# Reading a minibinder's interface with wheat alpha-amylase inhibitor 0.28

The starting design is a 73-residue minibinder that lays its third and fourth helices against alpha-amylase inhibitor 0.28 from Triticum aestivum. Every structure and binding outcome here is computed, not measured.

Target: SGPWSWCNPATGYKVSALTGCRAMVKLQCVGSQVPEAVLRDCCQQLADINNEWCRCGDLSSMLRSVYQELGVREGKEVLPGCRKEVMKLTAASVPEVCKVPIPNPSGDRAGVCYGDWAAYPDV

Starting design: LSLKEFVRRYFKDPKEQKKSLKQADELERMIKQSGASMDELYRMAFRYAKRKGNFEFFLAALRYLQGIERARR

In silico complex, binder last:
């Protein structure tokens, strides 16, 4: 029970694929420049998630799909030059990079997805 | 390559560069004094950038730490 159930696909919520953000975090993680079109697509897709409470959840779902695609190994590179932790932190910063609002009920999020996501068991 | 060098390359606005160079000095000292794992160093840089409200600096710090990681191999 709680607000996070509103964004659970098991309840019929349609999770955004965030394909632009998927491309952006992969590029940032390996140290490549992000094309302007990719950044624009990511930010638009994030803003298109009408329920602000679902933006960080949808980003975490996008990360899980990247991990499934690439194979997940703790402490190892998921792509050449790219650790899982770096990809996670890069994705957590997307709302601030895009200036797309997310809820901040505790006042400590600073426009990034909360808690470094290091505390989430599946990201 | 030092964190200040990455900041000089990444930031073009002189006011933002001067602020970020001071932050680079502080973060680089914290990193070099730490015996932390690479994951902990990346988290340290992220938390620092969050605390300072300077996520462009996080991108510079990220490049710096990727260089350190490669050097440790």
């Amino acid at each position: 029970s709680g607000p996070w159930s509103w964004c659970n696909p098991a309840t019929g919520y349609k999770v955004s694929a965030l394909t632009g953000c998927r491309a952006m975090v992969k590029l940032q993680c390996v140290g490549s420049q992000v094309p302007e079109a990719v950044l624009r697509d990511c930010c638009q897709q994030l803003a298109d998630i009408n329920n602000e409470w679902c933006r960080c959840g949808d980003l975490s779902s996008m990360l899980r799909s990247v991990y499934q695609e690439l194979g997940v190994r703790e402490g190892k590179e998921v792509l050449p030059g790219c650790r899982k932790e770096v990809m996670k932190l890069t994705a957590a910063s997307v709302p601030e990079v895009c200036k797309v609002p997310i809820p901040n009920p505790s006042g400590d999020r600073a426009g990034v997805c909360y808690g470094d996501w290091a505390a989430y068991p599946d990201v | 390559l030092s964190l200040k060098e990455f900041v000089r390359r990444y930031f073009k606005d002189p006011k933002e560069q001067k602020k970020s160079l001071k932050q680079a000095d502080e973060l680089e000292r914290m990193i070099k004094q730490s015996g932390a794992s690479m994951d902990e160093l990346y988290r340290m840089a992220f938390r620092y950038a969050k605390r300072k409200g300077n996520f462009e600096f996080f991108l510079a710090a990220l490049r710096y730490l990727q260089g350190i990681e490669r050097a440790r191999r």

The binder's Tyr42, Phe46, Phe58 and Leu62 cover a nonpolar patch around the target's Val86 and Leu89. Nearby, its Arg63 and Gln66 hydrogen-bond to target backbone, and salt bridges reach the target's Glu77, Arg83 and Glu85.

## L62I

How is predicted binding affected by L62I? Positively. On helix 4, Leu62 rests against the target's Val86; isoleucine keeps that contact and adds Gln28. The binder's Leu59 also gains the target's Met24 and Gln28, so the different branching may seat the helix better. This candidate becomes the working design.

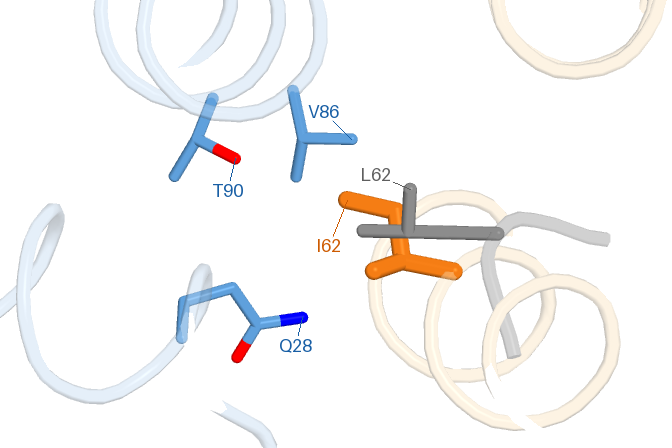
L62I, with the old side chain in gray, the new in orange, and the target's Gln28, Val86 and Thr90 in blue. In every panel, a dashed line is a polar contact in that particular model; the text counts only contacts that most of the models share.

## K50A

Is K50A a predicted improvement or a regression? Neither; it performs on par. Lys50, on helix 3, hydrogen-bonds to the backbone of the target's Asp108 and touches Ala110 and Val112, whereas alanine hardly reaches the target. Those contacts seem dispensable, or offset by new ones nearby. Lysine stays.

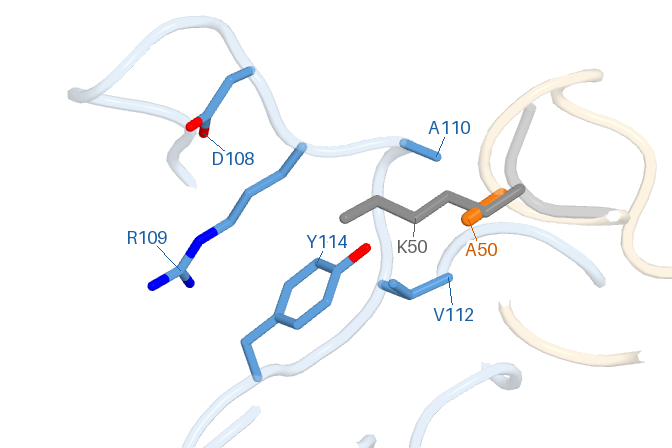
K50A beside the target's Asp108, Ala110, Val112 and Tyr114.

## Y42M and R43F

Do Y42M and R43F weaken or strengthen modelled binding? They weaken it greatly. On helix 3, Tyr42 lies against the target's Arg83 and Val86, and Arg43 pairs with the target's Glu85. The candidate cannot be placed reliably and is dropped. Losing the ring, the charge or both could be responsible.

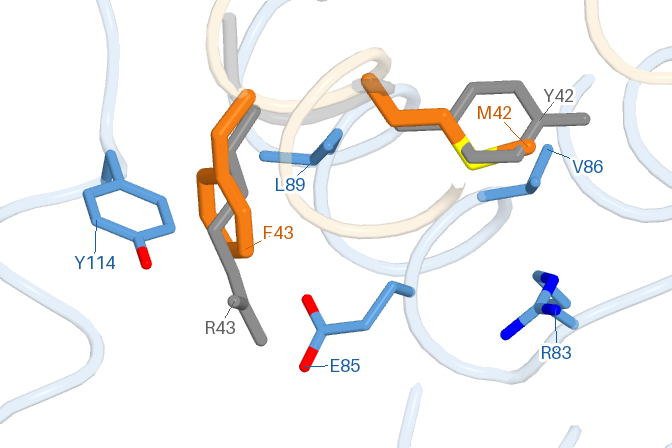
Y42M and R43F near the target's Arg83, Glu85 and Val86.

## Q33E and F57L

Is the candidate with Q33E and F57L expected to bind worse? Yes, worse, and it is set aside. Neither binder position, on helices 2 and 4 respectively, touches the target steadily before or after. The binder's Leu59 loses contacts, but no direct interaction explains the result.

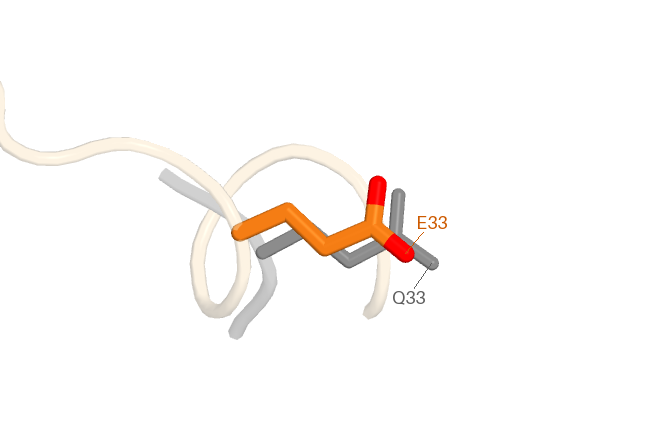
The binder's Q33E, with no target residue close enough to draw.

## F55M and F58L

How does the candidate with F55M and F58L compare with the working design? It is predicted to bind about as well. On helix 4, Met55 keeps the ring's contacts with the target's Ser93, Glu96 and Val112, adding a backbone hydrogen bond to Glu96. Leu58 only grazes the target's Leu89, where phenylalanine rested. A gain and a loss may cancel, and neither edit is kept.

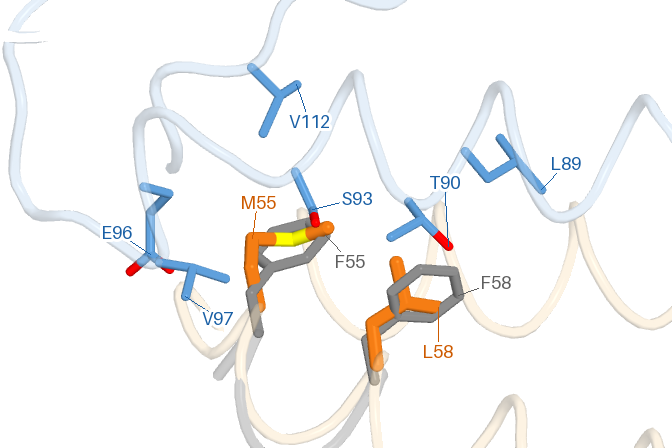
F55M and F58L by the target's Leu89, Ser93, Glu96 and Val112.

## G53Y and I62L

What do G53Y and I62L do to predicted binding? They reduce it. In a binder loop, Tyr53 makes hydrogen bonds to the target's Arg109 and Ala110 that glycine lacked. Leu62 still meets the target's Gln28 and Val86, but it undoes a favorable edit, which alone might explain the decline. The working design stands.

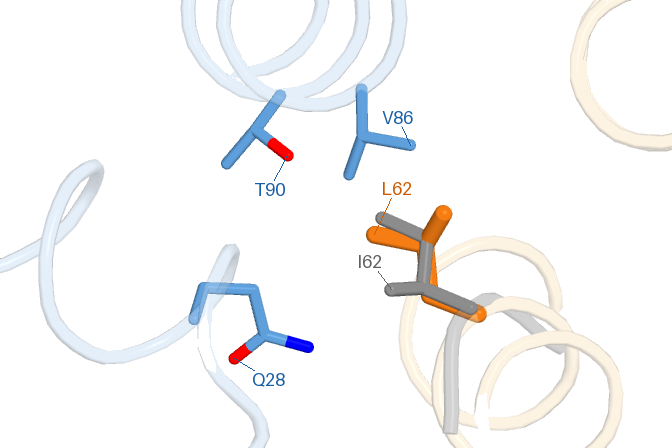
I62L among the target's Gln28, Val86 and Thr90.

## R9E

Does R9E weaken or strengthen computed binding? Neither; it holds steady. Arg9, on helix 1, has no lasting target contact, and glutamate merely brushes the target's Gln33. The position may be too peripheral for this charge reversal to register, and the candidate is not adopted.

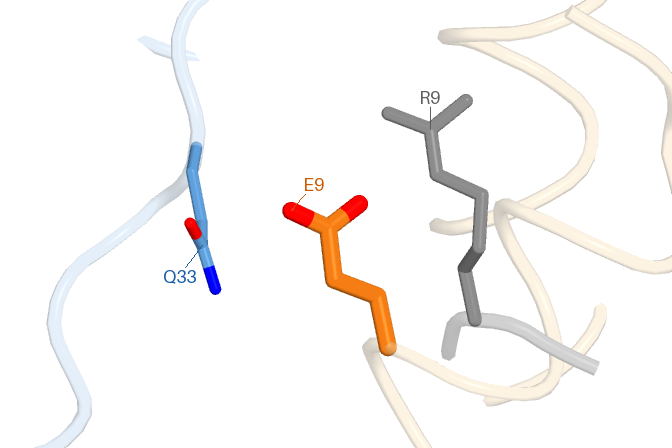
R9E near the target's Gln33.

## Y42L

Should we expect Y42L to bind worse? Yes, the prediction is far worse. Leucine keeps the target's Val86 but trades Arg83 for Glu85, and the binder's Asp39 now sits close to that like-charged glutamate. Nonpolar character alone appears insufficient; tyrosine's broad ring may be needed to span this spot. Tyr42 stays.

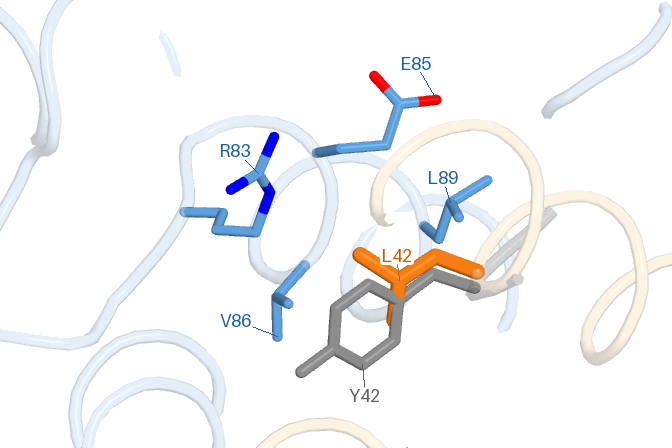
Y42L with the target's Arg83, Glu85, Val86 and Leu89.

## F46I

How does the F46I candidate bind relative to the working design? Far more weakly, by prediction. Phe46 reaches from helix 3 to the target's Leu89, Ala92, Ser93, Val112 and Tyr114. With isoleucine, no trustworthy arrangement emerges. A shorter, branched side chain probably cannot cover that surface, and phenylalanine remains.

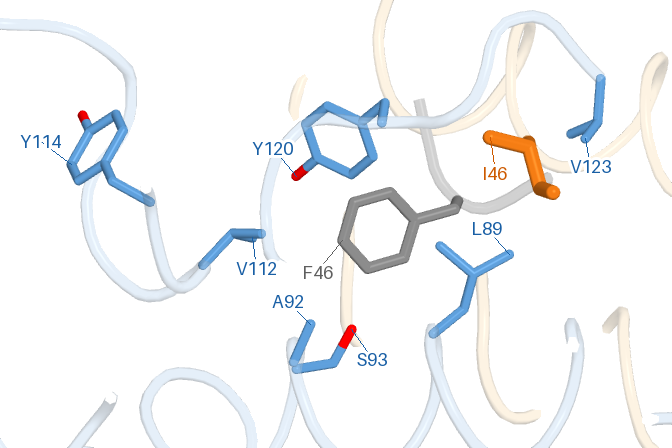
F46I with the target's Leu89, Ala92, Ser93, Val112 and Tyr114.

## R9E and E56R

How is modelled binding affected by R9E together with E56R? Positively. Neither original residue holds the target steadily. Now Glu9 lies against the target's Gln33, and Arg56, on helix 4, forms a salt bridge with the target's Glu36. Since R9E alone changes little, the gain likely comes from offering that acid a positive partner, though the edits may cooperate. Both are carried forward.

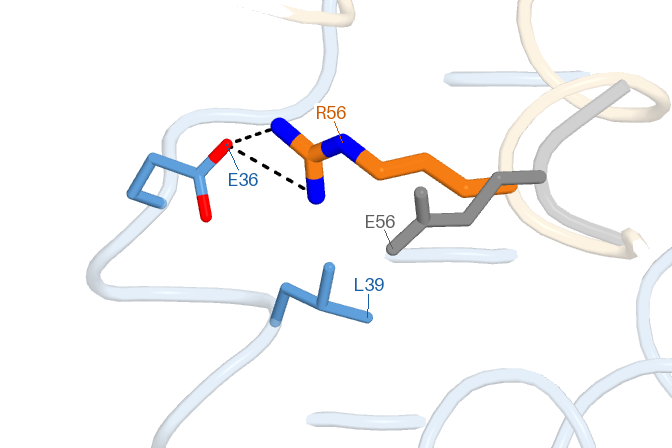
E56R beside the target's Glu36 and Leu39.

## Y10E

Is Y10E a step forward or back in predicted binding? Neither. On helix 1, Tyr10 touches the target's Gln33, while glutamate instead lands near the target's Glu36. Like charges should repel, but new contacts elsewhere may compensate. Tyrosine is retained.

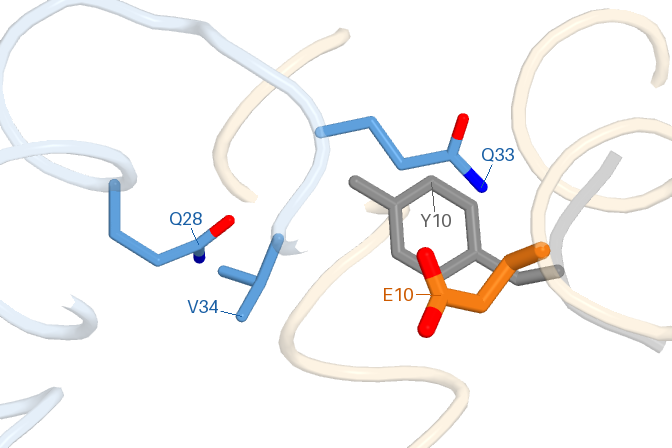
Y10E near the target's Gln28, Gln33 and Val34.

## R63S and Q66V

Do R63S and Q66V loosen or tighten predicted binding? They loosen it sharply. From helix 4, Arg63 hydrogen-bonds to target backbone at Gly31, and Gln66 does so at Gln28 and Cys29. The candidate finds no dependable placement and is dropped. Serine is probably too short and valine's side chain cannot hydrogen-bond, but their effects cannot be separated.

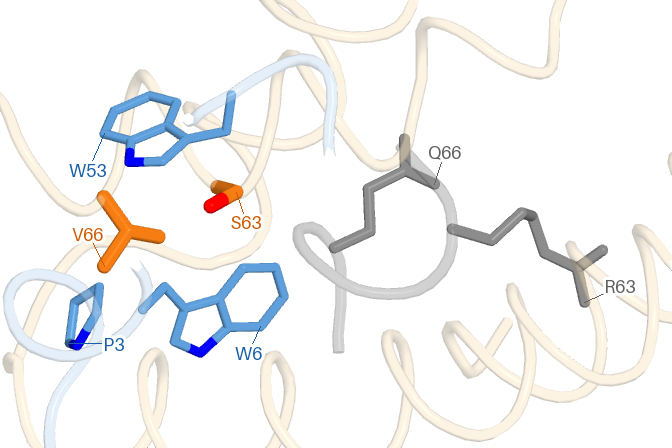
R63S and Q66V, with the old binder laid onto the new pose, near the target's Pro3, Trp6 and Trp53.

## F55M

Is F55M alone expected to bind worse? No, better. Methionine touches the same target residues as phenylalanine: Ser93, Glu96 and Val97. Meanwhile, the binder's Lys50 gains a salt bridge to the target's Glu96, and Arg43 a hydrogen bond to the target's Tyr114. A flexible chain may let its neighbors settle, a benefit perhaps masked earlier by F58L or the different background. Met55 joins the working design.

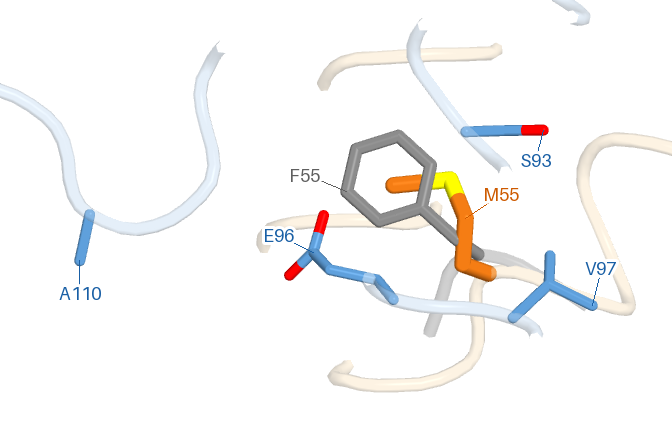
F55M with the target's Ser93, Glu96, Val97 and Ala110.

## E9Q and E69D

How does the candidate with E9Q and E69D compare? It is predicted to bind slightly more tightly. Gln9 keeps a backbone hydrogen bond to the target's Gln33. On helix 4, the shorter Asp69 retains the salt bridge to the target's Arg83 and touches Gly81, still near the like-charged Glu77. These contacts single out neither edit, and both are kept.

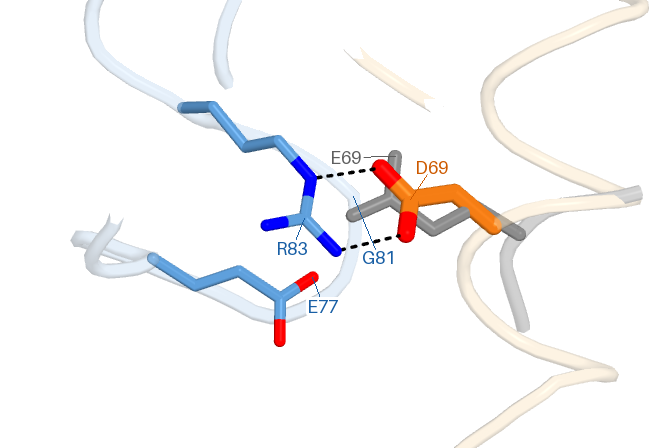
E69D among the target's Glu77, Gly81 and Arg83.

## Y10N and F58Y

How is computed binding affected by Y10N and F58Y? It isn't, really. Tyr58 preserves the ring's contacts with the target's Leu89 and Ser93 and adds hydrogen bonding to Thr90. Asn10, however, loses tyrosine's hydrogen bond to the target's Gln28. The two may offset each other, and neither is adopted.

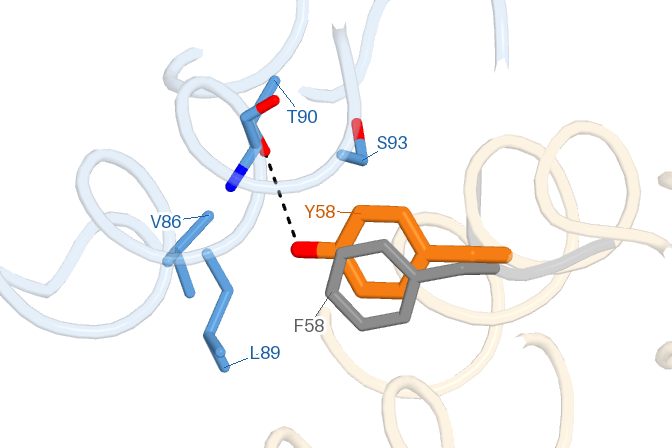
F58Y with the target's Val86, Leu89, Thr90 and Ser93.

## D69E

Is D69E an improvement or a regression in modelled binding? Neither; it is on par. Either acid pairs with the target's Arg83 and touches Gly81, so length seems unimportant here. That hints that the earlier slight gain owes more to E9Q. Asp69 stays.

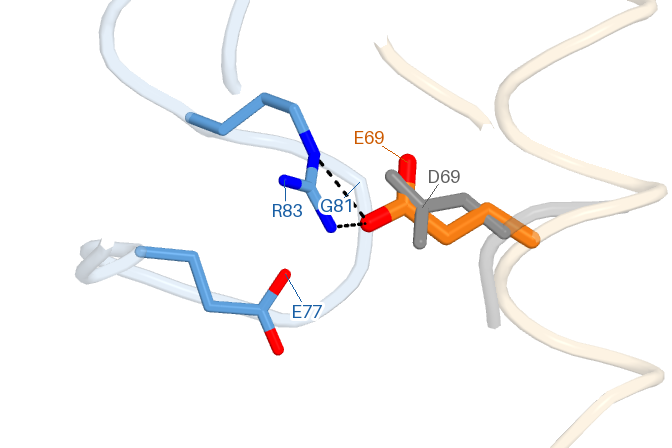
D69E beside the target's Glu77, Gly81 and Arg83.

## F46K

Does F46K weaken or strengthen predicted binding? It weakens it severely. Phenylalanine sits against the target's Leu89, Ala92 and Ser93, while lysine only skims Leu89, Ala110 and Tyr114. With both isoleucine and lysine faring badly, loss of the broad ring is the likely common cause. The edit is discarded.

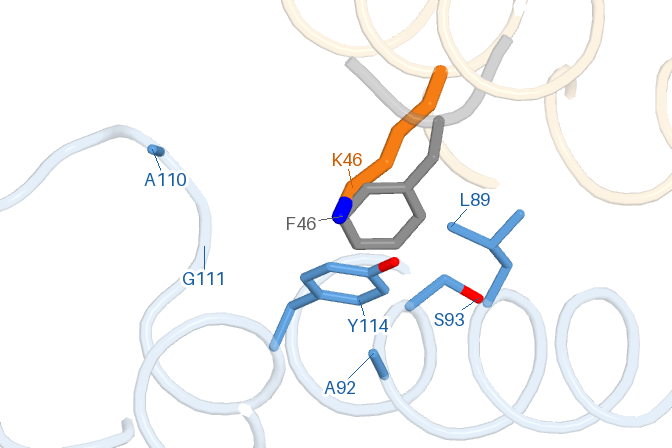
F46K with the target's Leu89, Ala92, Ser93, Ala110 and Tyr114.

## R63Y and Q66H

Is the candidate with R63Y and Q66H predicted to bind worse? Yes, worse. Both new residues still hydrogen-bond to target backbone, Tyr63 at Ser32 and His66 at Val30 and Gly81. But the original bonds to the target's Gln28, Cys29 and Gly31 go, and binder helix 1 loses contacts too. The rings may fit this stretch less well than flexible chains, though neither is tested alone. The working design is unchanged.

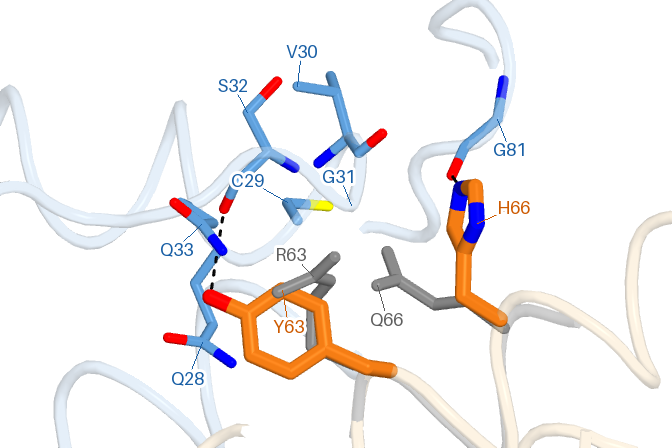
R63Y and Q66H along the target's Gln28 to Gln33 and Gly81.

## The final design and what the target wants

The best design carries R9Q, F55M, E56R, L62I and E69D, and is predicted to bind far better than the start.

Final design: LSLKEFVRQYFKDPKEQKKSLKQADELERMIKQSGASMDELYRMAFRYAKRKGNMRFFLAAIRYLQGIDRARR

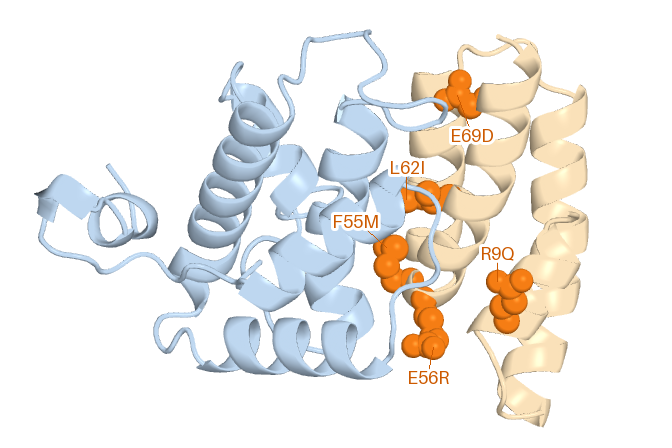
The whole final complex, with the target in pale blue, the binder in pale orange, and side chains that differ from the start as orange spheres.

What, then, should a binder offer? Above all, the predictions favor aromatic rings on helix 3: Tyr42 over the target's Val86, and Phe46 over the target's Leu89, Ala92 and Ser93. On helix 4, they favor the long polar pair Arg63 and Gln66, which hydrogen-bond to target backbone around Gln28 to Gly31.

Around these anchors, predicted binding improves with isoleucine at binder position 62, flexible methionine at 55, and arginine at 56 facing the target's Glu36, the last seen only alongside an edit at 9. Binder positions 10 and 50 look more tolerant, and either acid serves at 69.

The predictions argue against replacing the ring at 42 or 46 with a branched aliphatic chain, putting lysine at 46, or exchanging the pair at 63 and 66 for short side chains or rings. They also counsel against trusting a new hydrogen bond on sight, since a candidate can gain one and still fare no better.